Side-chain substitutions in a minibinder for a bacterial polyketide cyclase

The target is a bacterial polyketide cyclase: MPRKNPVTPEDSQPRSIVEAYHRAWTGGDVETAMAFVADDVSCRAPGVDLHGKSEYEQFIGGFAPRLTGLVDIASFADGNRVALFYCPQTAVADAAPVAECFTVEGGKIVDSVLIFDRLSFAPPADKA

The starting minibinder is: SKKLPPKILKALVLMFVSSREIYARMASIEDEDEAVDYILEKLKKALGDKVDEDDAREMIREQWREVKAAQ

Folding the sequences together gives this model.
């Protein structure tokens, strides 16, 4: 018998949408990921606010090529809110966590917030 | 379209206070209410109006007390 309880009806669609989005862009397919994002999406991330699907796509598309691996930590869903916690691995980071909190409406991501420590993903300072 | 559910908010608070910058600043503040106010204002900047302030204060206070007890 599977250990995990079945997903409740109010959790299933928003979580599925966010997980498909996450799998697509972290697997290198940003274009498919954007199919789950609303045209008028708002996103807040450290140091930047993004408005609209084009800015959102440029932000994720700029980061996605840096991935060398991924460690998923946890996911939470409650109604139309979904949170993912994971460690994107890059040349400079392998254990730095990121949280993404999504709001899903009408089958699309309409809002997201990213929380991460910018210094953990910055290149090391070279000697000047 | 409202405040974050408590389960999600708690996970975010735990991650937020564990970040290098926030942890260092939180550990340096001696007054509990000052520390809670500092962390709450940073959290509100990150999450906007999604933060239930009463819930967040309690969660942050618990984390600050754990950090101080470990010092």
């Amino acid at each position: 018998m599977p250990r995990k309880n079945p997903v409740t009806p109010e959790d299933s669609q928003p979580r599925s949408i966010v997980e498909a989005y996450h799998r697509a862009w972290t697997g290198g397919d940003v274009e498919t990921a954007m199919a789950f994002v609303a045209d008028d999406v708002s996103c807040r991330a450290p140091g930047v606010d993004l408005h609209g699907k084009s800015e959102y796509e440029q932000f994720i598309g700029g980061f996605a090529p840096r991935l060398t691996g991924l460690v998923d930590i946890a996911s939470f869903a409650d109604g139309n809110r979904v949170a993912l916690f994971y460690c994107p691995q890059t040349a400079v980071a392998d254990a730095a966590p990121v949280a993404e909190c999504f709001t899903v409406e009408g089958g699309k991501i309409v809002d997201s917030v990213l929380i991460f420590d910018r210094l953990s993903f910055a290149p090391p300072a070279d000697k000047a | 379209s409202k405040k974050l559910p408590p389960k999600i908010l708690k996970a975010l608070v735990l991650m937020f206070v564990s970040s290098r910058e926030i942890y260092a600043r939180m550990a340096s503040i001696e007054d509990e209410d000052e520390a809670v106010d500092y962390i709450l204002e940073k959290l509100k900047k990150a999450l906007g109006d999604k933060v239930d302030e009463d819930d967040a204060r309690e969660m942050i206070r618990e984390q600050w007390r754990e950090v101080k007890a470990a010092q």

All structures here are computed, and every verdict on binding is a prediction from a modeled interface, not a measurement.

What happens when the starting binder takes K7->N, F16->M and R20->N together? In its first helix, K7 has no lasting target contact and F16 rests on target I115. R20, in the second helix, grazes target D117, L119 and S120.

Result: Predicted binding is far weaker, and the start remains the working design. The variant cannot be placed reliably on the target, and no single substitution can be blamed.

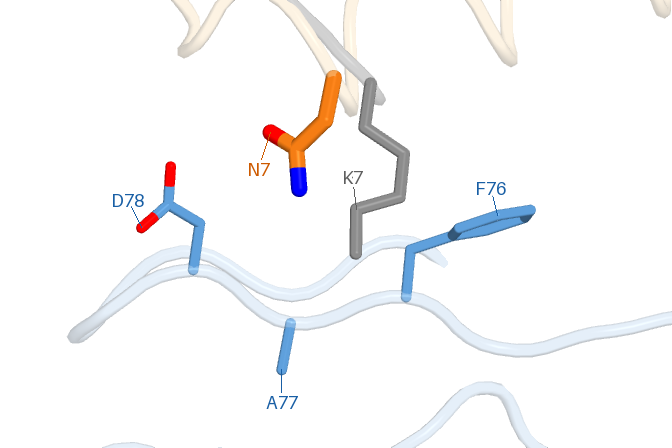
K7->N near target F76, A77 and D78, with the old side chain gray, the new one orange and target residues blue. These views use one predicted model apiece and draw its polar contacts as dashes; the text counts only contacts that most of the models share.

What does A46->L do in the binder's third helix, where alanine only brushes target R44 and V113?

Result: It is predicted to stabilize the complex and is carried forward. L46 lies against target R44 and A45, so the longer nonpolar side chain probably fills space that alanine leaves open. Elsewhere, binder S19 and R20 engage target D117, and R20 reaches target L119, while binder A11 and L47 lose target F76 and I115, respectively.

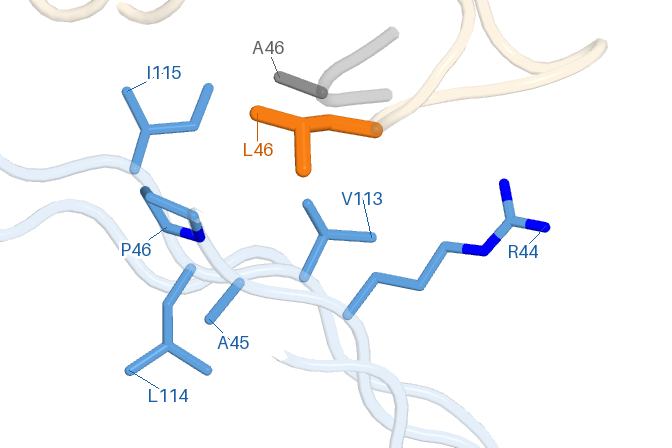
A46->L beside target R44, A45, P46 and V113.

How does L46->M compare with the leucine that now sits on target R44 and A45?

Result: Predicted binding is essentially unchanged, and leucine stays. Methionine touches the same residues, adds target P46 and V113, and makes a backbone hydrogen bond to R44. Either nonpolar chain seems to serve, and the wider contact brings no evident gain.

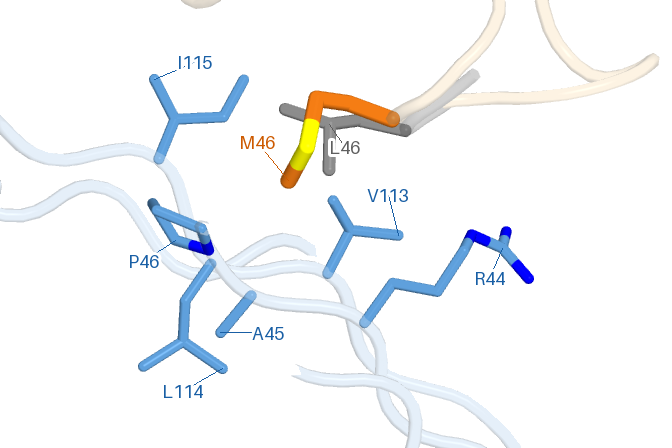
L46->M beside target R44, A45, P46 and V113.

What about L47->V next door, where the binder's leucine leans on target V113?

Result: The variant is a poorer predicted binder. Valine hardly reaches V113, which suggests that this hydrophobic contact needs leucine's length.

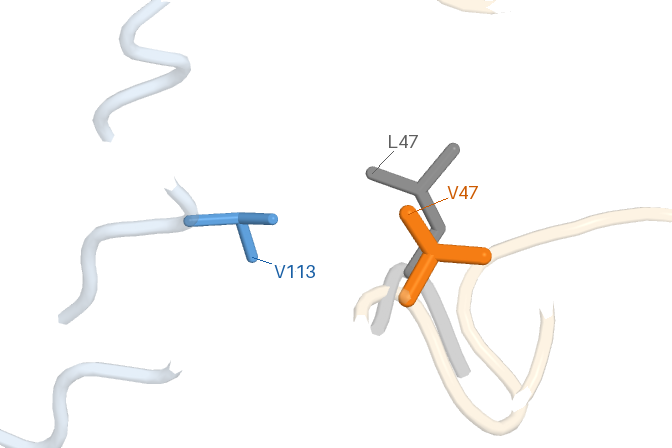
L47->V beside target V113.

How do S1->T, E21->I and L46->K fare together? The binder's terminal S1 grazes target R81, E21 in the second helix forms a salt bridge with target R118, and L46 rests on target R44 and A45.

Result: This step is inferior by the score. T1 and I21 hold no lasting contact, and K46 only skims target R44 and V113. Contacts also shift along the first helix, where binder M15 loses target V98 and I115. The missing salt bridge and a positive charge beside R44 are both plausible costs.

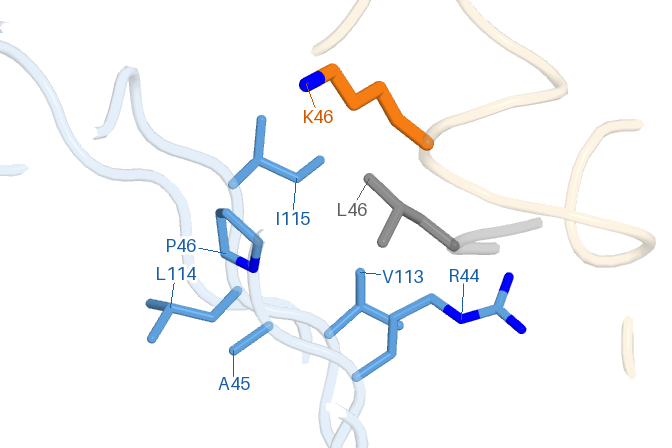
L46->K beside target R44, A45 and V113.

What follows from F16->L, R25->K and L46->A? Binder F16 touches target I115, R25 in the second helix has no regular partner, and L46 meets target R44 and A45.

Result: The set is expected to reduce affinity greatly, and no dependable bound structure emerges. Restoring A46 alone would simply recreate the starting design, which does dock, so another substitution probably contributes. F16->L is the likelier one because it lies at the interface.

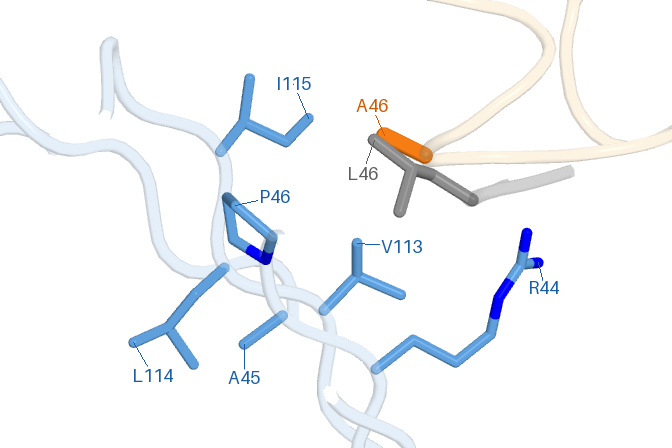
L46->A beside target R44, A45 and V113.

What is the effect of L12->M in the binder's first helix, where leucine contacts target F85 and I115?

Result: Predicted binding is weaker. Methionine keeps target I115 and touches C101 but gives up F85. Leucine's branched end may fit better against that aromatic ring.

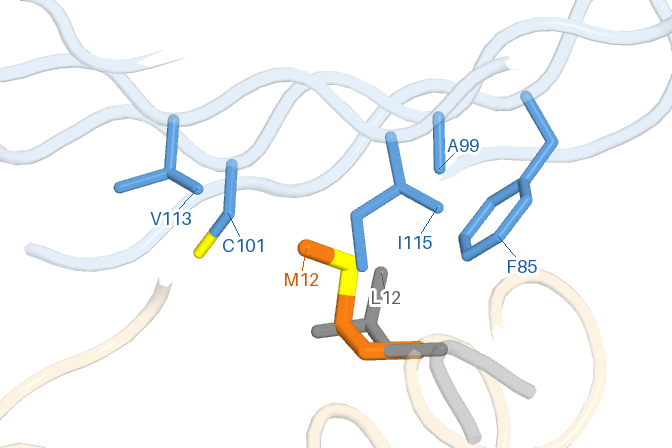
L12->M among target F85, C101 and I115.

What does M15->G do, a turn further along that helix? The methionine spans target F85, P97, V98, A99 and I115.

Result: It is predicted to destabilize the complex severely, leaving the binder without a reliable placement. Glycine has no side chain to cover this hydrophobic patch and also tends to loosen helices, so both effects may contribute.

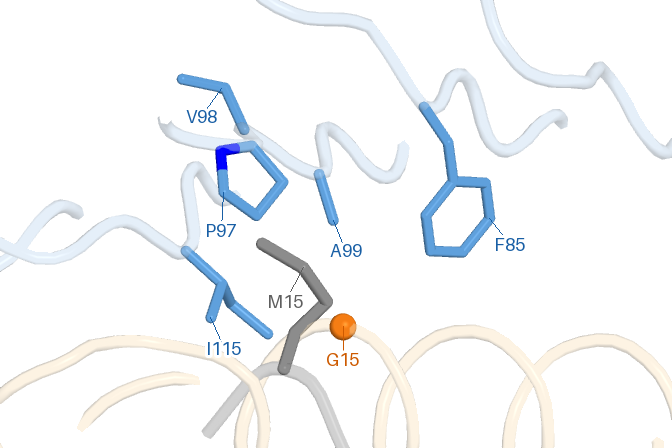
M15->G among target F85, P97, V98, A99 and I115.

How does L4->I play out in the binder's opening loop, where leucine lightly touches target R81 and C101?

Result: The variant is superior by the score and becomes the working design. Isoleucine touches the same residues just as lightly. Binder A11 regains target F76 while binder M15 loses target F85, but these contacts do not clearly explain the gain.

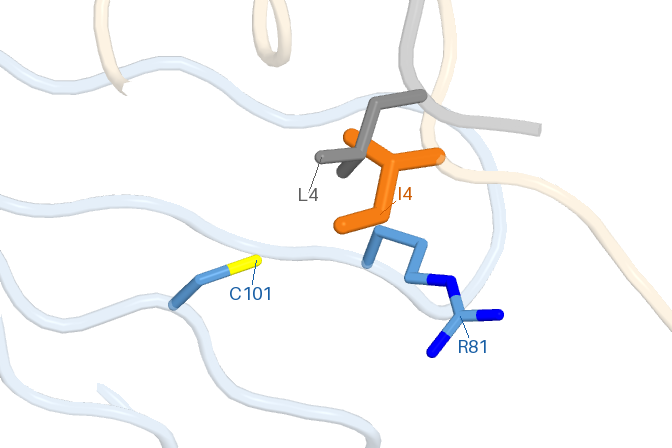
L4->I near target R81 and C101.

What comes of pairing R20->Y with L47->Q? Binder R20 has a salt bridge and a backbone hydrogen bond to target D117, lies along L119 and hydrogen-bonds to S120. Binder L47 sits on target V113.

Result: This is a much poorer predicted binder, with no trustworthy docked arrangement. Tyrosine cannot replace arginine's charge, and glutamine brings a polar amide to a nonpolar contact. Either could be responsible.

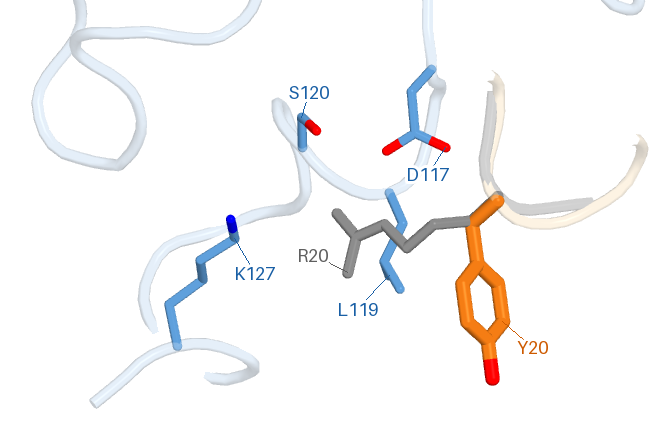
R20->Y, overlaid on the earlier design's pose, near target D117, L119 and S120.

And A11->I together with S19->E? Binder A11, in the first helix, meets target F76 and F85, while S19 in the following loop touches target D117.

Result: Predicted binding is far weaker. I11 keeps target F76 but loses F85, and E19 lies against target F116 and D117. Repulsion between glutamate and D117 is a likely cost, although the beta-branched isoleucine may also fit poorly.

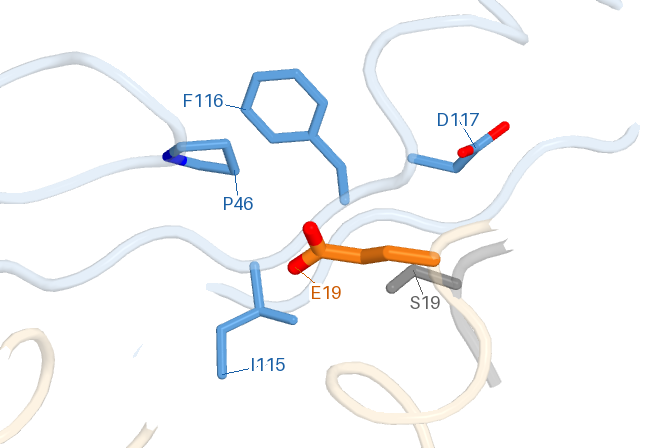
S19->E near target I115, F116 and D117.

What happens with A11->W and F16->Q? In the working design, A11 contacts target F76 and F85, and F16 contacts target I115.

Result: The pair is expected to enhance affinity, and both are carried forward. W11 keeps target F76 and F85 and extends to I73 and A74, while Q16 still touches target I115. Binder M15 recovers target F85, and binder S19 gains a hydrogen bond to target D117. The broad indole ring on a hydrophobic surface is a plausible explanation, though this step does not isolate it.

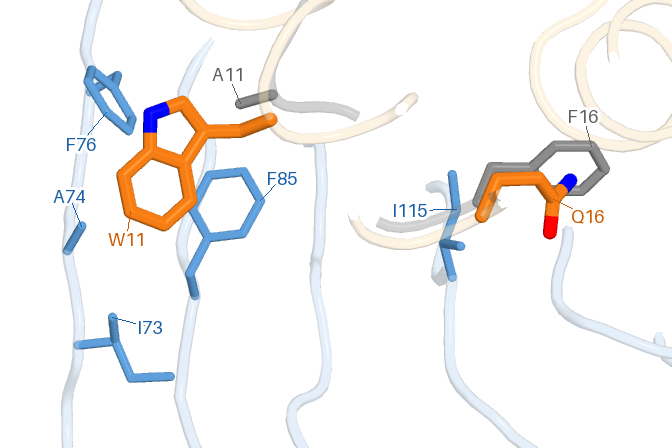
A11->W and F16->Q with target I73, A74, F76, F85 and I115.

How does the binder respond to I4->L, W11->A and L46->Q? Here I4 rests on target R81, W11 covers target I73, A74, F76 and F85, and L46 meets target A45, P46 and I115.

Result: It is far inferior by the score. L4 makes only faint contact, and A11 retains just target F85. Q46 touches target R44 and hydrogen-bonds to the backbone of L114. That bond apparently cannot offset the hydrophobic contact lost at binder positions 11 and 46.

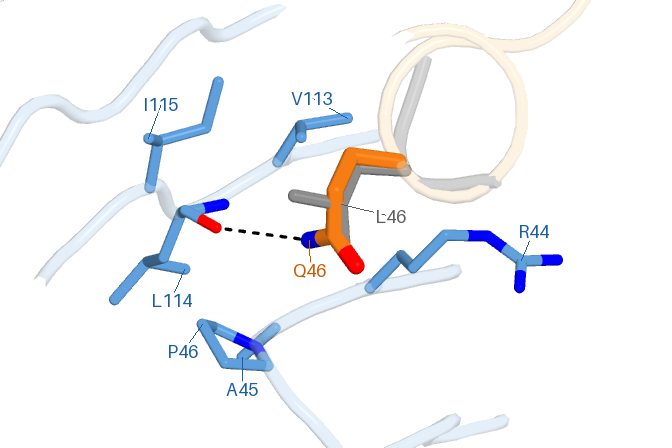
L46->Q beside target R44, A45, P46 and L114.

What do I4->L, V13->L and Q16->F do in combination? Binder I4 contacts target R81, V13 in the first helix has no lasting partner, and Q16 touches target I115.

Result: Predicted binding is stronger, and all three enter the working design. L4 grazes target R81 and C101, L13 stays off the interface, and F16 rests on target I115. Binder K2 gains a salt bridge to target D78, and binder R20 regains its hydrogen bond to target S120. Phenylalanine may suit the nonpolar I115 better, and leucine may steady the helix, but their shares cannot be separated.

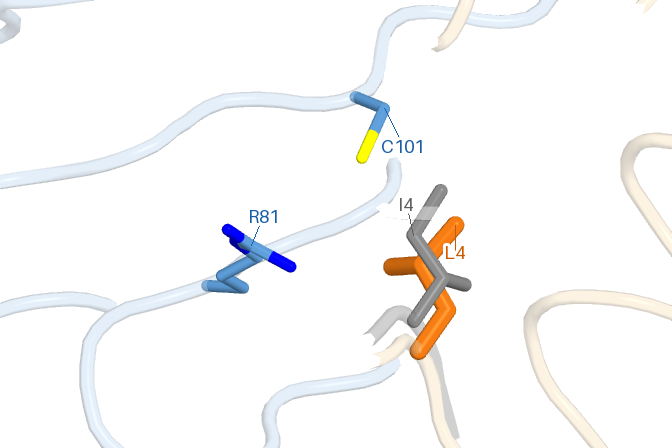
I4->L near target R81 and C101.

What about K3->E with L46->I? K3, in the binder's opening loop, brushes target R81. L46 lies on target R44 and A45, with a backbone hydrogen bond to R44.

Result: The pair is predicted to destabilize the complex strongly. E3 has no lasting contact, and I46 leaves target R44 to lie on A45, P46, V113 and I115. Binder K2 loses its salt bridge, and binder M15 loses target I115. The cause could be the added negative charge in the loop, isoleucine's different branching, or both.

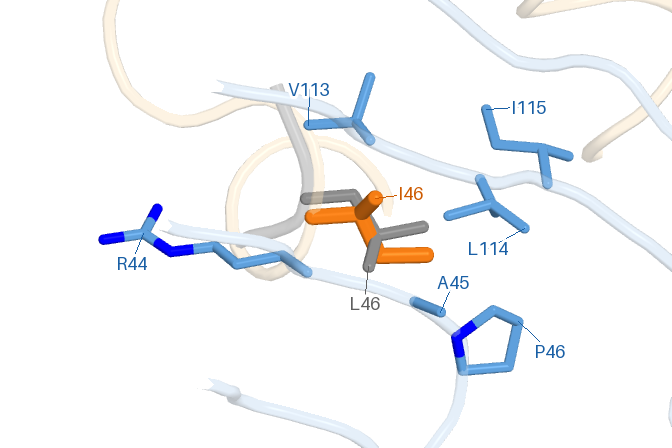
L46->I beside target R44, A45, P46, V113 and I115.

How do L46->A and L47->V fare together? These third-helix leucines cover target R44, A45 and V113.

Result: The variant is a far poorer predicted binder and finds no convincing position on the target. Each shorter residue is also the less favored one in an earlier single comparison, so trimming both probably removes much of this helix's grip.

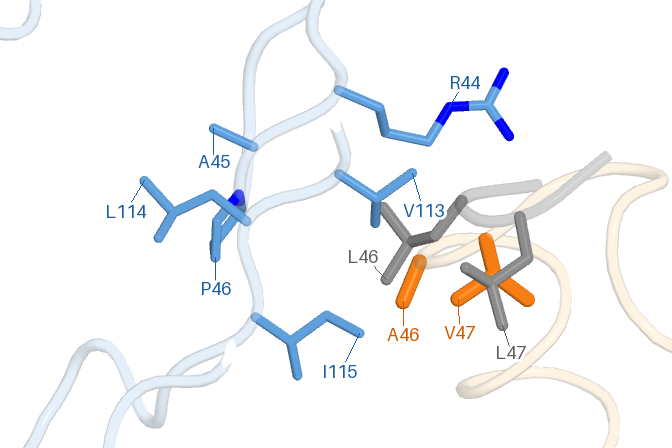
L46->A and L47->V beside target R44, A45 and V113.

What follows from K3->E, M15->Y and L47->Y? Binder K3 skims target R81, M15 sits among target F85, P97, V98, A99 and I115, and L47 touches target V113.

Result: The set is expected to reduce affinity sharply, and its bound structure is too uncertain to interpret. Rigid, polar-tipped tyrosines may not fit where methionine and leucine do, though the charge reversal could also matter.

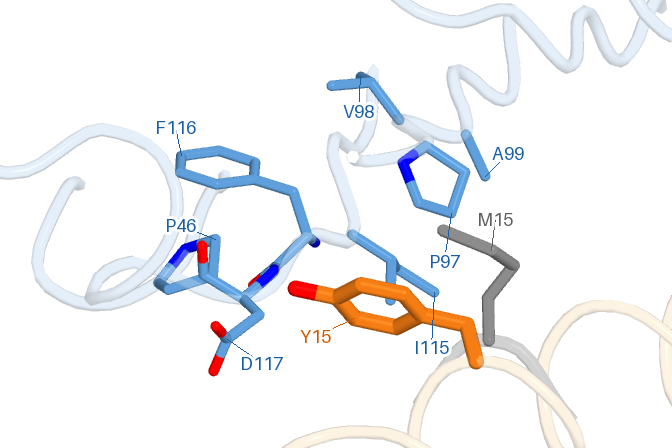
M15->Y, overlaid on the earlier design's pose, near target P97, V98, A99 and I115.

What does K2->L do in the binder's opening loop? The lysine forms a salt bridge with target D78 and a backbone hydrogen bond to target R81.

Result: Predicted binding is much weaker. Leucine preserves the backbone bond but cannot pair with D78, which points to the positive charge as the important feature.

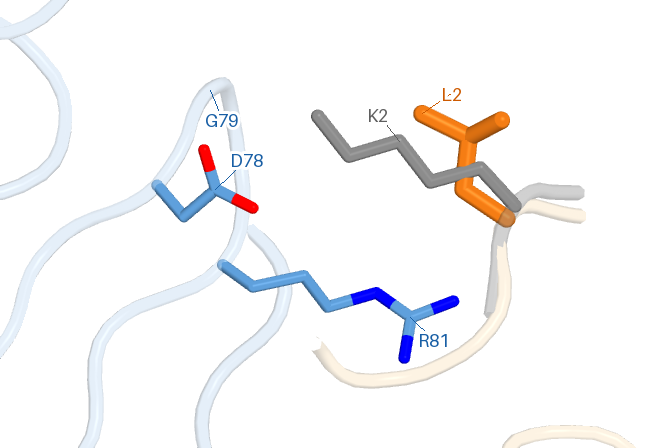
K2->L near target D78, G79 and R81.

What is the effect of L46->N, where the binder's leucine rests on target R44 and A45 and makes a backbone hydrogen bond to R44?

Result: The variant is far inferior by the score. Asparagine trades those contacts for a hydrogen bond to the backbone of target L114, and binder K2 loses its salt bridge to target D78. A small polar group seems a poor replacement for nonpolar bulk here.

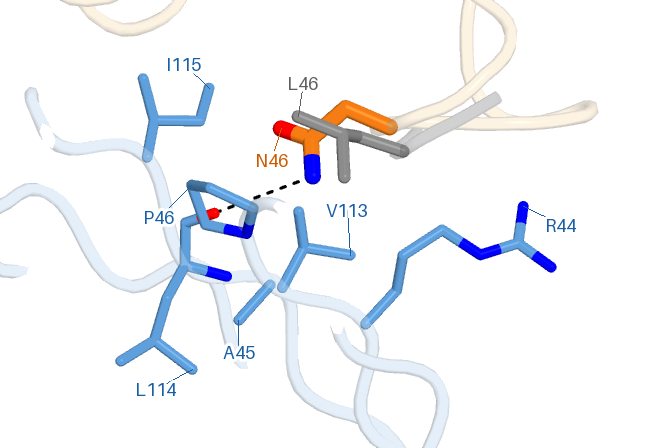
L46->N beside target R44, A45 and L114.

The best design overall carries A11->W, V13->L and A46->L: SKKLPPKILKWLLLMFVSSREIYARMASIEDEDEAVDYILEKLKKLLGDKVDEDDAREMIREQWREVKAAQ

It is a far better predicted binder than the start, and its interface is modeled with confidence.

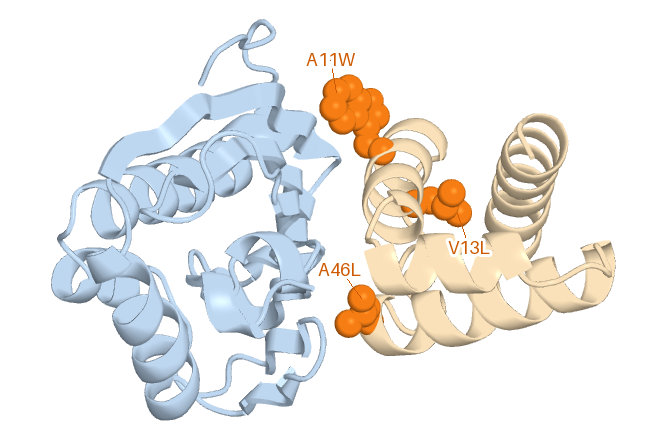
The whole final complex, with the target pale blue, the binder pale orange and side chains that differ from the start as orange spheres.

What does this target want from a binder? The predictions favor a nonpolar helix face laid across the target's strands. Binder W11 covers target I73, A74, F76 and F85, while binder L12, M15 and F16 gather around target I115. Single substitutions support leucine over methionine at position 12 and methionine over glycine at 15. The support for W11, L13 and F16 comes only from combined steps.

On the binder's third helix, the predictions favor leucine or methionine at 46, against target R44 and A45, and leucine at 47, reaching target V113. Positive side chains border this core, with binder K2, R20 and K50 pairing with target D78, D117 and D111, respectively. Of these, only K2 is tested alone.

The predictions argue against shortening binder positions 15, 46 or 47, placing asparagine at 46, or removing the charge at 2. With less certainty, because the substitutions come in groups, they also disfavor lysine, glutamine or isoleucine at 46, glutamine at 47, tyrosine at 15 or 47, replacing R20, and glutamate at 3 or 19.